# A helical minibinder against ribosomal RNA small subunit methyltransferase D

The starting design was a 64-residue, three-helix minibinder that lay against bacterial ribosomal RNA small subunit methyltransferase D mainly through its second helix, with some support from the first.

Target sequence: MRPSPGKVRETLFNWLQFETQGKTFLDLFSGSGALSFEALSRGAKQVTSVEKNTNAVHFLKQNKQLLKTDNLAIFKQDAFAFLNKKPKIPFDLILLDPPFNKNYLANALKLISKNDFIAIGGKIYIESEFEITMKFLKTHYLTKTNLSKQKKSGAVHYCLVETFI

Starting binder sequence: DESIEELFEELRALAYRTGGNPRYRKYVYRFIGLQSALERGDDSVTREEIRRLLEEFKRAIAEE

Co-folded model of the target and the binder:
Amino acid sequence: MRPSPGKVRETLFNWLQFETQGKTFLDLFSGSGALSFEALSRGAKQVTSVEKNTNAVHFLKQNKQLLKTDNLAIFKQDAFAFLNKKPKIPFDLILLDPPFNKNYLANALKLISKNDFIAIGGKIYIESEFEITMKFLKTHYLTKTNLSKQKKSGAVHYCLVETFI
Amino acid sequence: DESIEELFEELRALAYRTGGNPRYRKYVYRFIGLQSALERGDDSVTREEIRRLLEEFKRAIAEE
């Protein structure tokens, strides 16, 4: 069972406090949208939420309707199917909070870098069950990265990764 | 004693009545945040916190 993401989410958006307004976000394993709606509340220009679960997509749509916002795009789709296509416009921030213990992070990072999903100078947020190291990033992300922020809360490791190309 | 579910239904009804009005958007985001935390099993979300949001939301509408 994953610990409460409330403090993790607060820490993430403190890390991004000057980098959320006006930026585009991709939330690849959005669930019911905790990170997506937080980004919107803090001034994100656009959030794209990817989620394959029907009930989670229903919650995303209901809450989008309550807000009457055009700034959330919801894709009911498998995250890897989404990543196997090149985006029309790359994202400033990519949020990676996949299910733990499925080994999804390595493939997601490879596809993000291979298919140019991140804008120049963009950042990737990762939640994981293990510590993300520069060795892990160098192995699975095809271009240069820097691990700029990192914390652990209970069993949850979370970090912010800077990209350059 | 009103239940968490009853409090959420009142909050949802207020959110629908405000129709996306930017003046009340922060209350709708707080409601969404509490709903999401409960769905993940976050036991720090209490009936008192939800009731406080409901009271704040109602007060904001009444000041209009």

All structures here were computed, and every effect on binding was judged from a predicted interface rather than measured.

The binder's Ala15, Tyr16 and Phe31 gathered around target Leu66, while its Val28 met target Leu67 and its Tyr29 covered target Leu40, Ser41 and Leu67. Binder Ile32 rested on target Phe37, Asn63 and Leu67, and binder Gln35 hydrogen-bonded to the same asparagine. Farther along, binder Ser36 touched target Ala34, and binder Arg40 lay against target Pro5, near the like charge of target Arg9.

Each candidate was made from, and compared with, the best design so far, called the parent sequence.

## The middle of the binder's second helix

The first candidate, with valine in place of Ile32, was predicted to bind worse. The isoleucine had reached target Phe37, Asn63 and Leu67, and valine, one carbon shorter, may have filled that space less well. No reliable pose emerged to test the idea.

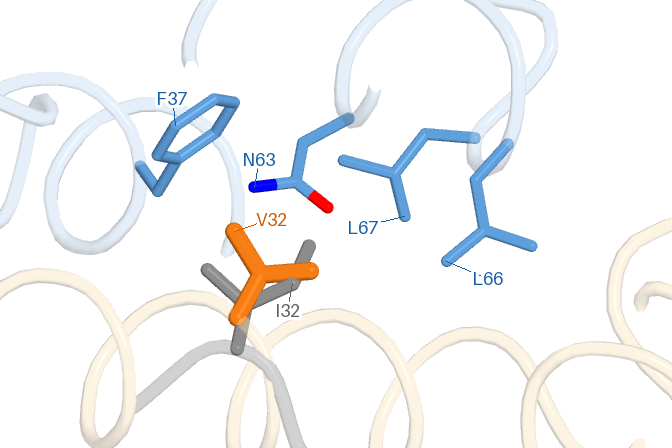
Valine in place of binder Ile32, with the old side chain gray, the new one orange, and target Phe37, Asn63, Leu66 and Leu67 blue. Dashes in these pictures mark polar contacts in a single prediction; some don't hold up in repeat predictions, and the text doesn't count them.

With phenylalanine in place of Ile32 and tyrosine in place of Arg40, predicted binding was reduced. One ring replaced a branched side chain beside target Phe37, and the other removed a positive charge near target Arg9. The placement of this binder was also uncertain, so contacts could not say which replacement was responsible.

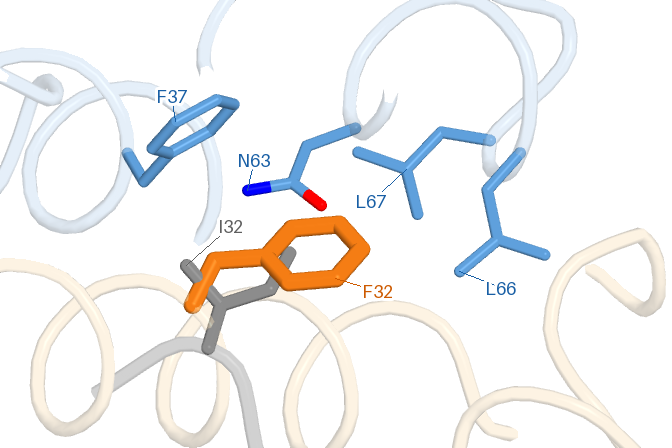
Phenylalanine in place of binder Ile32, beside target Phe37, Asn63, Leu66 and Leu67.

Tyrosine in place of Arg12, together with leucine in place of Ile32, gave a candidate predicted to bind far worse. The arginine had only grazed target Leu66. Leucine matches isoleucine in size but branches farther from the backbone, so shape may have mattered, although the pose was too doubtful to show it. The starting design remained the parent sequence.

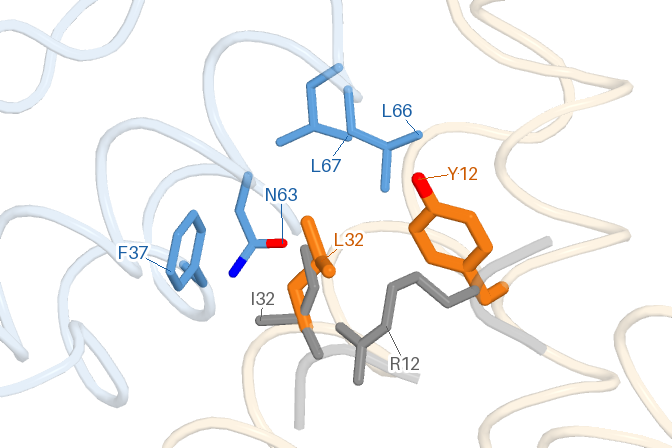
Leucine in place of binder Ile32 and tyrosine in place of Arg12, with target Phe37, Asn63, Leu66 and Leu67.

Isoleucine in place of Ser36 improved predicted binding greatly. Where the serine had met only target Ala34, the isoleucine spread across target Ser32, Gly33, Ala34, Phe37 and Phe59, and binder Val28 also picked up target Leu66. Small residues flanked by aromatic rings offer room for a hydrophobic side chain, and the serine had apparently left that room empty. This candidate became the parent sequence.

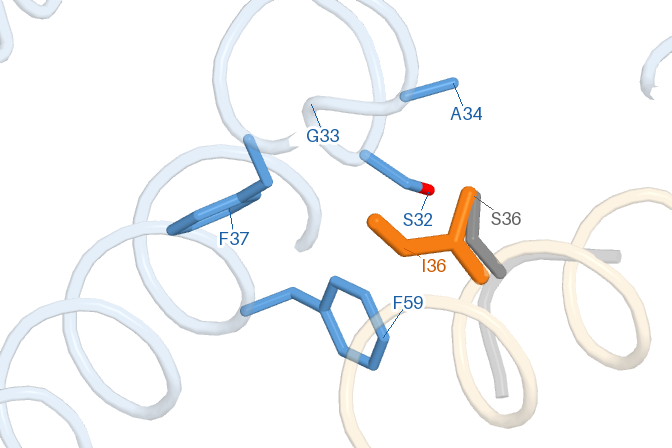
Isoleucine in place of binder Ser36, among target Ser32, Gly33, Ala34, Phe37 and Phe59.

The next candidate carried phenylalanine in place of Tyr29 and arginine in place of Gly33, and it was predicted to bind better. The phenylalanine kept the tyrosine's contacts with target Leu40, Ser41 and Leu67, suggesting that the hydroxyl was dispensable. The glycine had made no lasting contact, whereas the arginine formed a salt bridge with target Glu38; arginine also suits a helix better than glycine does. Neither replacement could take sole credit, and both were carried forward.

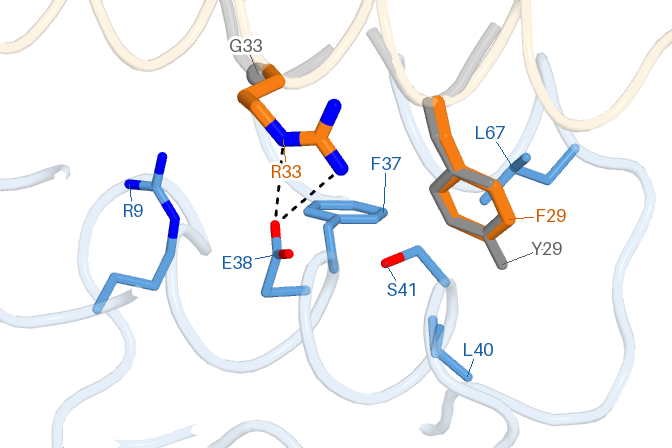
Phenylalanine in place of binder Tyr29 and arginine in place of Gly33, with target Arg9, Phe37, Glu38, Leu40, Ser41 and Leu67.

Isoleucine in place of Tyr16 and threonine in place of Ile32 brought a large reduction in predicted binding. The tyrosine had lain against target Gln65 and Leu66, but its replacement hardly reached Leu66, and binder Ala15 lost that leucine too. The smaller, more polar threonine kept target Phe37 and Asn63 but let go of Leu67. Thinner coverage of both target leucines was a plausible cause, and the pair was dropped.

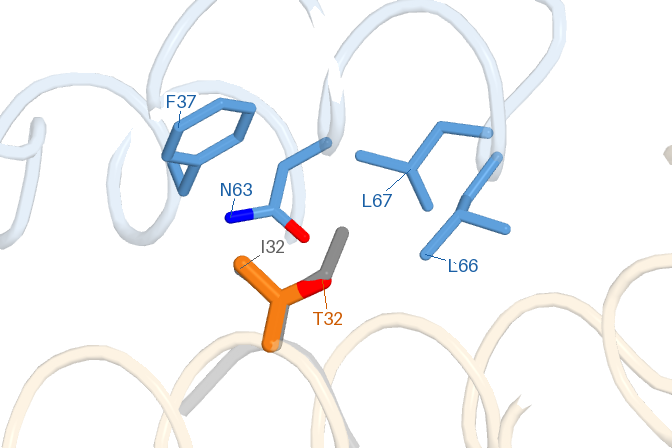
Threonine in place of binder Ile32, near target Phe37, Asn63, Leu66 and Leu67.

## The borders of the hydrophobic patch

Predicted binding was essentially unchanged with glycine in place of Arg40. The arginine's contact with target Pro5 disappeared and nothing took over, which suggested that it had offered little net benefit. The parent sequence kept its arginine.

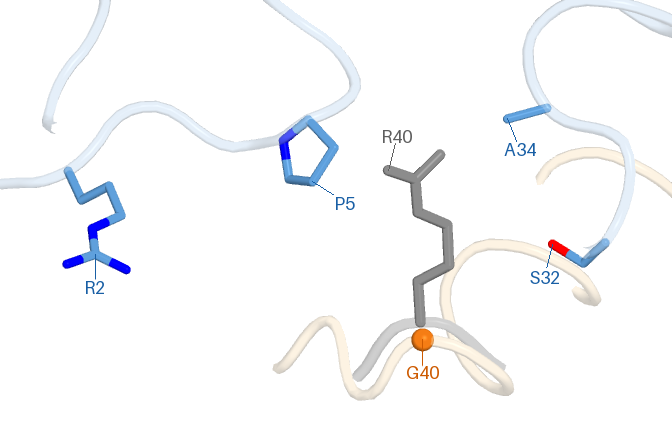
Glycine in place of binder Arg40, with target Arg2, Pro5, Ser32 and Ala34.

A candidate combining phenylalanine in place of Ile32 with glutamate in place of Asp42 was predicted to bind worse. The ring kept the isoleucine's partners and added target Leu66, as did binder Arg12, but binder Tyr16, Val28 and Phe31 all lost their hold on that leucine. The larger side chain may have disturbed its neighbors' packing. In a binder loop, the glutamate merely brushed target Ser4 and Pro5, as the aspartate had, along with Gly6 and Arg9. Neither replacement was kept.

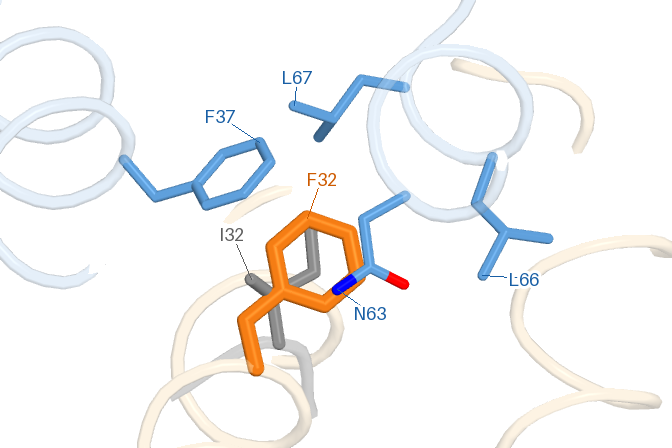
Phenylalanine in place of binder Ile32, shown with target Phe37, Asn63, Leu66 and Leu67.

Asparagine in place of Gln35 left predicted binding about where it was. The shorter amide still touched target Phe59 and hydrogen-bonded to target Asn63, so either length seemed adequate. Binder Glu39 gained a contact with Phe59 while binder Ala15 lost target Leu66, and the glutamine stayed.

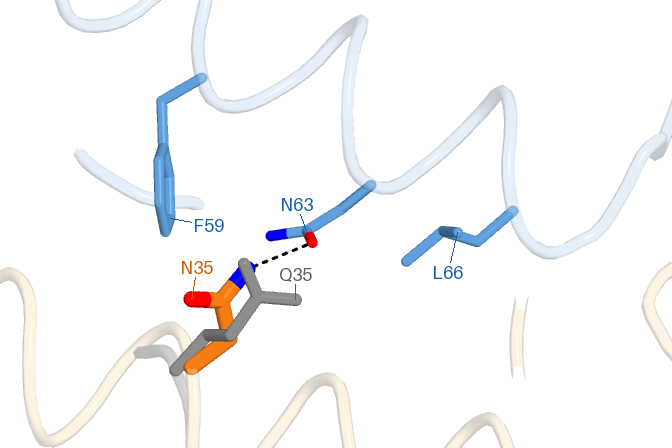
Asparagine in place of binder Gln35, near target Phe59, Asn63 and Leu66.

Histidine in place of Arg25, paired with glutamine in place of Arg33, made no appreciable difference to predicted binding. The histidine settled against target Leu67, which the arginine had scarcely touched, and hydrogen-bonded to its backbone. The glutamine traded the salt bridge with target Glu38 for hydrogen bonds to target Arg9 and the backbone of Ala34. Binder Phe29 also reached target Phe37, and binder Glu39 hydrogen-bonded to target Ser32. The salt bridge thus looked replaceable, at least with these compensations, but the parent sequence stood.

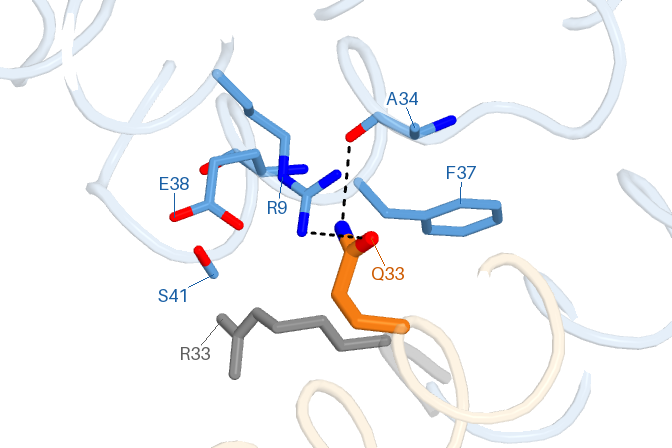
Glutamine in place of binder Arg33, with target Arg9, Ala34, Phe37, Glu38 and Ser41.

Methionine in place of Phe8 and aspartate in place of Arg40 improved predicted binding. Binder position 8 made no persistent target contact with either side chain. At binder position 40, the arginine's contact with target Pro5 gave way to packing on target Pro3 and a hydrogen bond to target Ser32, while binder Glu39 came against target Phe59. A short acid plausibly suited this edge, with target arginines nearby, though an indirect effect of the methionine could not be excluded. Both entered the parent sequence.

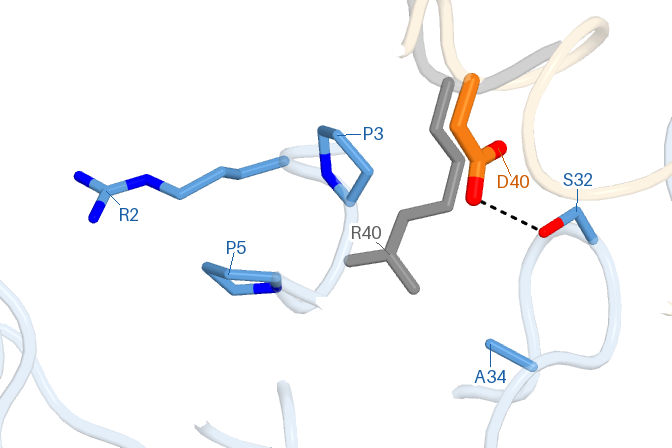
Aspartate in place of binder Arg40, with target Arg2, Pro3, Pro5, Ser32 and Ala34.

With proline in place of Glu5 and isoleucine in place of Val28, predicted binding held steady. Binder position 5 stayed clear of the target, and the isoleucine met target Leu66 and Leu67 just as the valine had. The extra carbon found no new partner, and neither replacement was adopted.

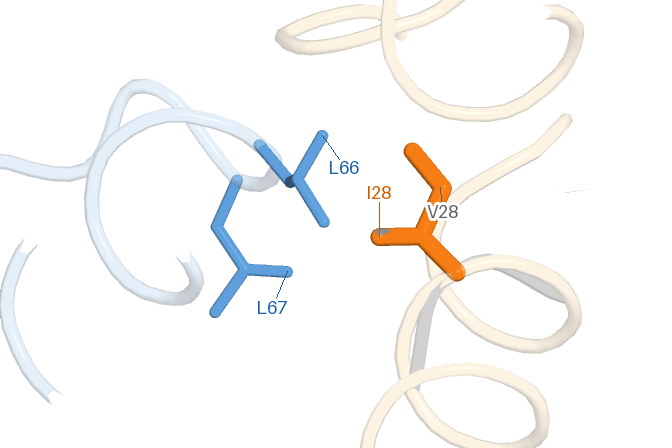
Isoleucine in place of binder Val28, against target Leu66 and Leu67.

## The target's Phe59 region and leucine pair

Alanine in place of Ile36 and arginine in place of Asp40 produced a candidate predicted to bind far worse. The alanine gave up the isoleucine's broad footprint and only just reached target Ala34. The arginine returned to target Pro5, losing the aspartate's contacts with target Pro3 and Ser32, although binder Glu39 now hydrogen-bonded to that serine. Binder Arg33 and Arg40 both sat close to target Arg9. Lost packing and charge repulsion could each have contributed, and the candidate was discarded.

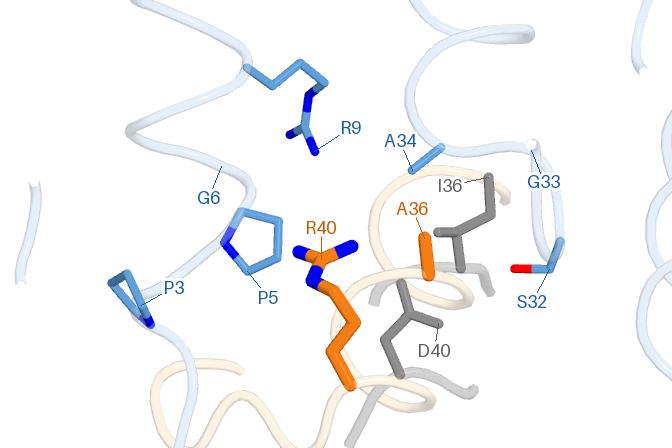
Alanine in place of binder Ile36 and arginine in place of Asp40, with target Pro3, Pro5, Gly6, Arg9, Ser32, Gly33 and Ala34.

Histidine in place of Glu39 had no clear effect on predicted binding. Both side chains leaned on target Phe59, so that contact apparently did not need a negative charge. Binder Ala15 slipped off target Leu66 without evident cost, and the glutamate was retained.

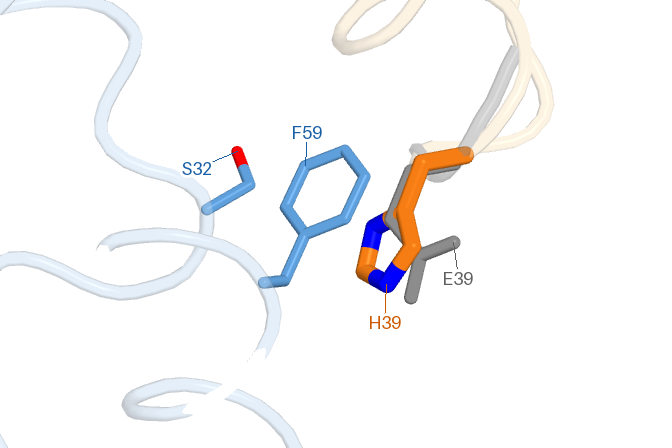
Histidine in place of binder Glu39, near target Ser32 and Phe59.

When asparagine in place of Gly19 accompanied histidine in place of Glu39, predicted binding was again unchanged. The glycine, in a binder loop, had skimmed target Leu66 and Lys68, and the asparagine skimmed only Lys68. The histidine stayed on target Phe59, and binder Ala15 once more lost Leu66. The loop position seemed too peripheral to matter much, and the pair was set aside.

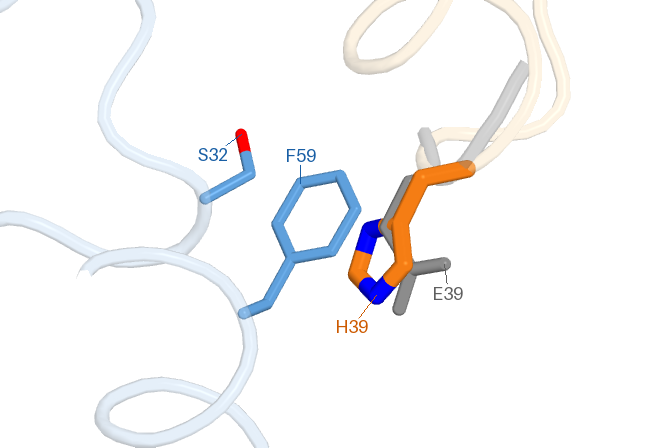
Histidine in place of binder Glu39, shown with target Ser32 and Phe59.

Isoleucine in place of Val28, this time with glutamine in place of Glu49, was predicted to bind about as well as the parent sequence. The isoleucine preserved the valine's contacts with target Leu66 and Leu67, and position 49, on the binder's third helix, did not engage the target in either form. Neither was carried forward.

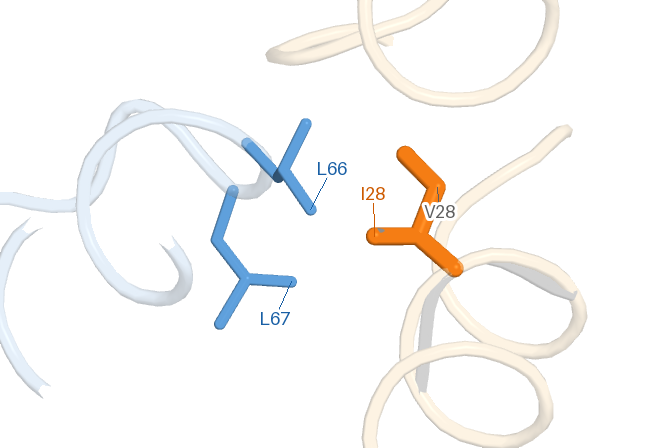
Isoleucine in place of binder Val28, beside target Leu66 and Leu67.

Valine in place of Ile36 kept predicted binding roughly level. It held target Ser32, Ala34 and Phe59 but no longer reached Gly33 or Phe37, while binder Glu39 gained a contact with Ser32. A smaller branched hydrophobe seemed to fill enough of the site, in contrast to the original serine. The isoleucine remained.

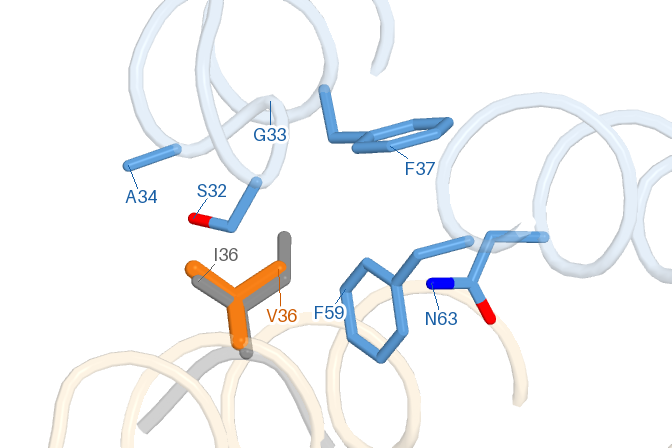
Valine in place of binder Ile36, among target Ser32, Gly33, Ala34, Phe37, Phe59 and Asn63.

Glutamine in place of Glu39 also left predicted binding unchanged. The amide rested on target Phe59 as the acid had, further evidence that charge mattered little there, and the parent sequence was kept.

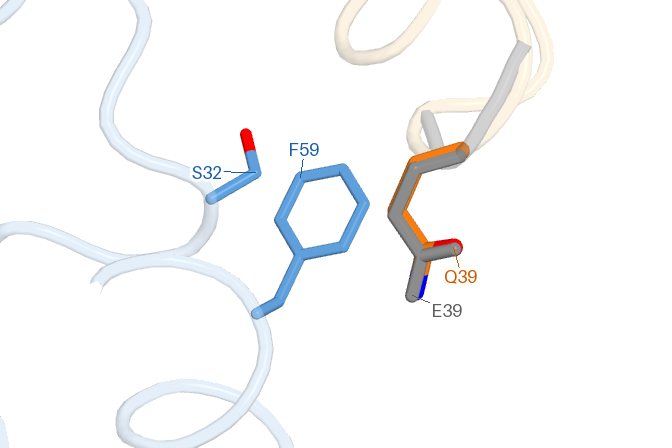
Glutamine in place of binder Glu39, near target Ser32 and Phe59.

## The complete interface

The best design overall carried methionine in place of Phe8, phenylalanine in place of Tyr29, arginine in place of Gly33, isoleucine in place of Ser36 and aspartate in place of Arg40. It was predicted to bind far better than the starting design, and its interface was modelled with confidence.

Final binder sequence: DESIEELMEELRALAYRTGGNPRYRKYVFRFIRLQIALEDGDDSVTREEIRRLLEEFKRAIAEE

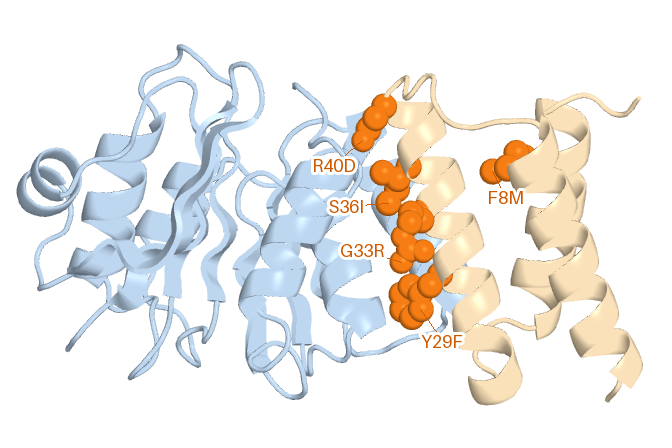
The final complex, with the target pale blue, the binder pale orange, and side chains that differ from the start as orange spheres.

The predictions favored a hydrophobic stripe along the binder's second helix. Binder position 36 gave the clearest gain and called for a branched hydrophobe, isoleucine or valine, over target Ser32, Ala34 and Phe59. Binder position 32 favored isoleucine against target Phe37, Asn63 and Leu67. Every candidate that changed it fared worse, though only valine was tested alone. An aromatic ring at binder position 29 covered target Leu40, Ser41 and Leu67, while valine or isoleucine at 28 joined binder Phe31 around target Leu66.

Along the borders, the predictions accepted either amide at binder position 35 for target Asn63, and glutamate, glutamine or histidine at 39. Arginine at binder position 33, facing target Glu38, and aspartate at 40, facing target Ser32, each belonged to an improving pair, although the salt bridge did not appear essential. What the predictions argued against was replacing binder Ile32, leaving serine or alanine at 36, loosening the packing around the target's Leu66 and Leu67, and probably crowding positive charge near target Arg9.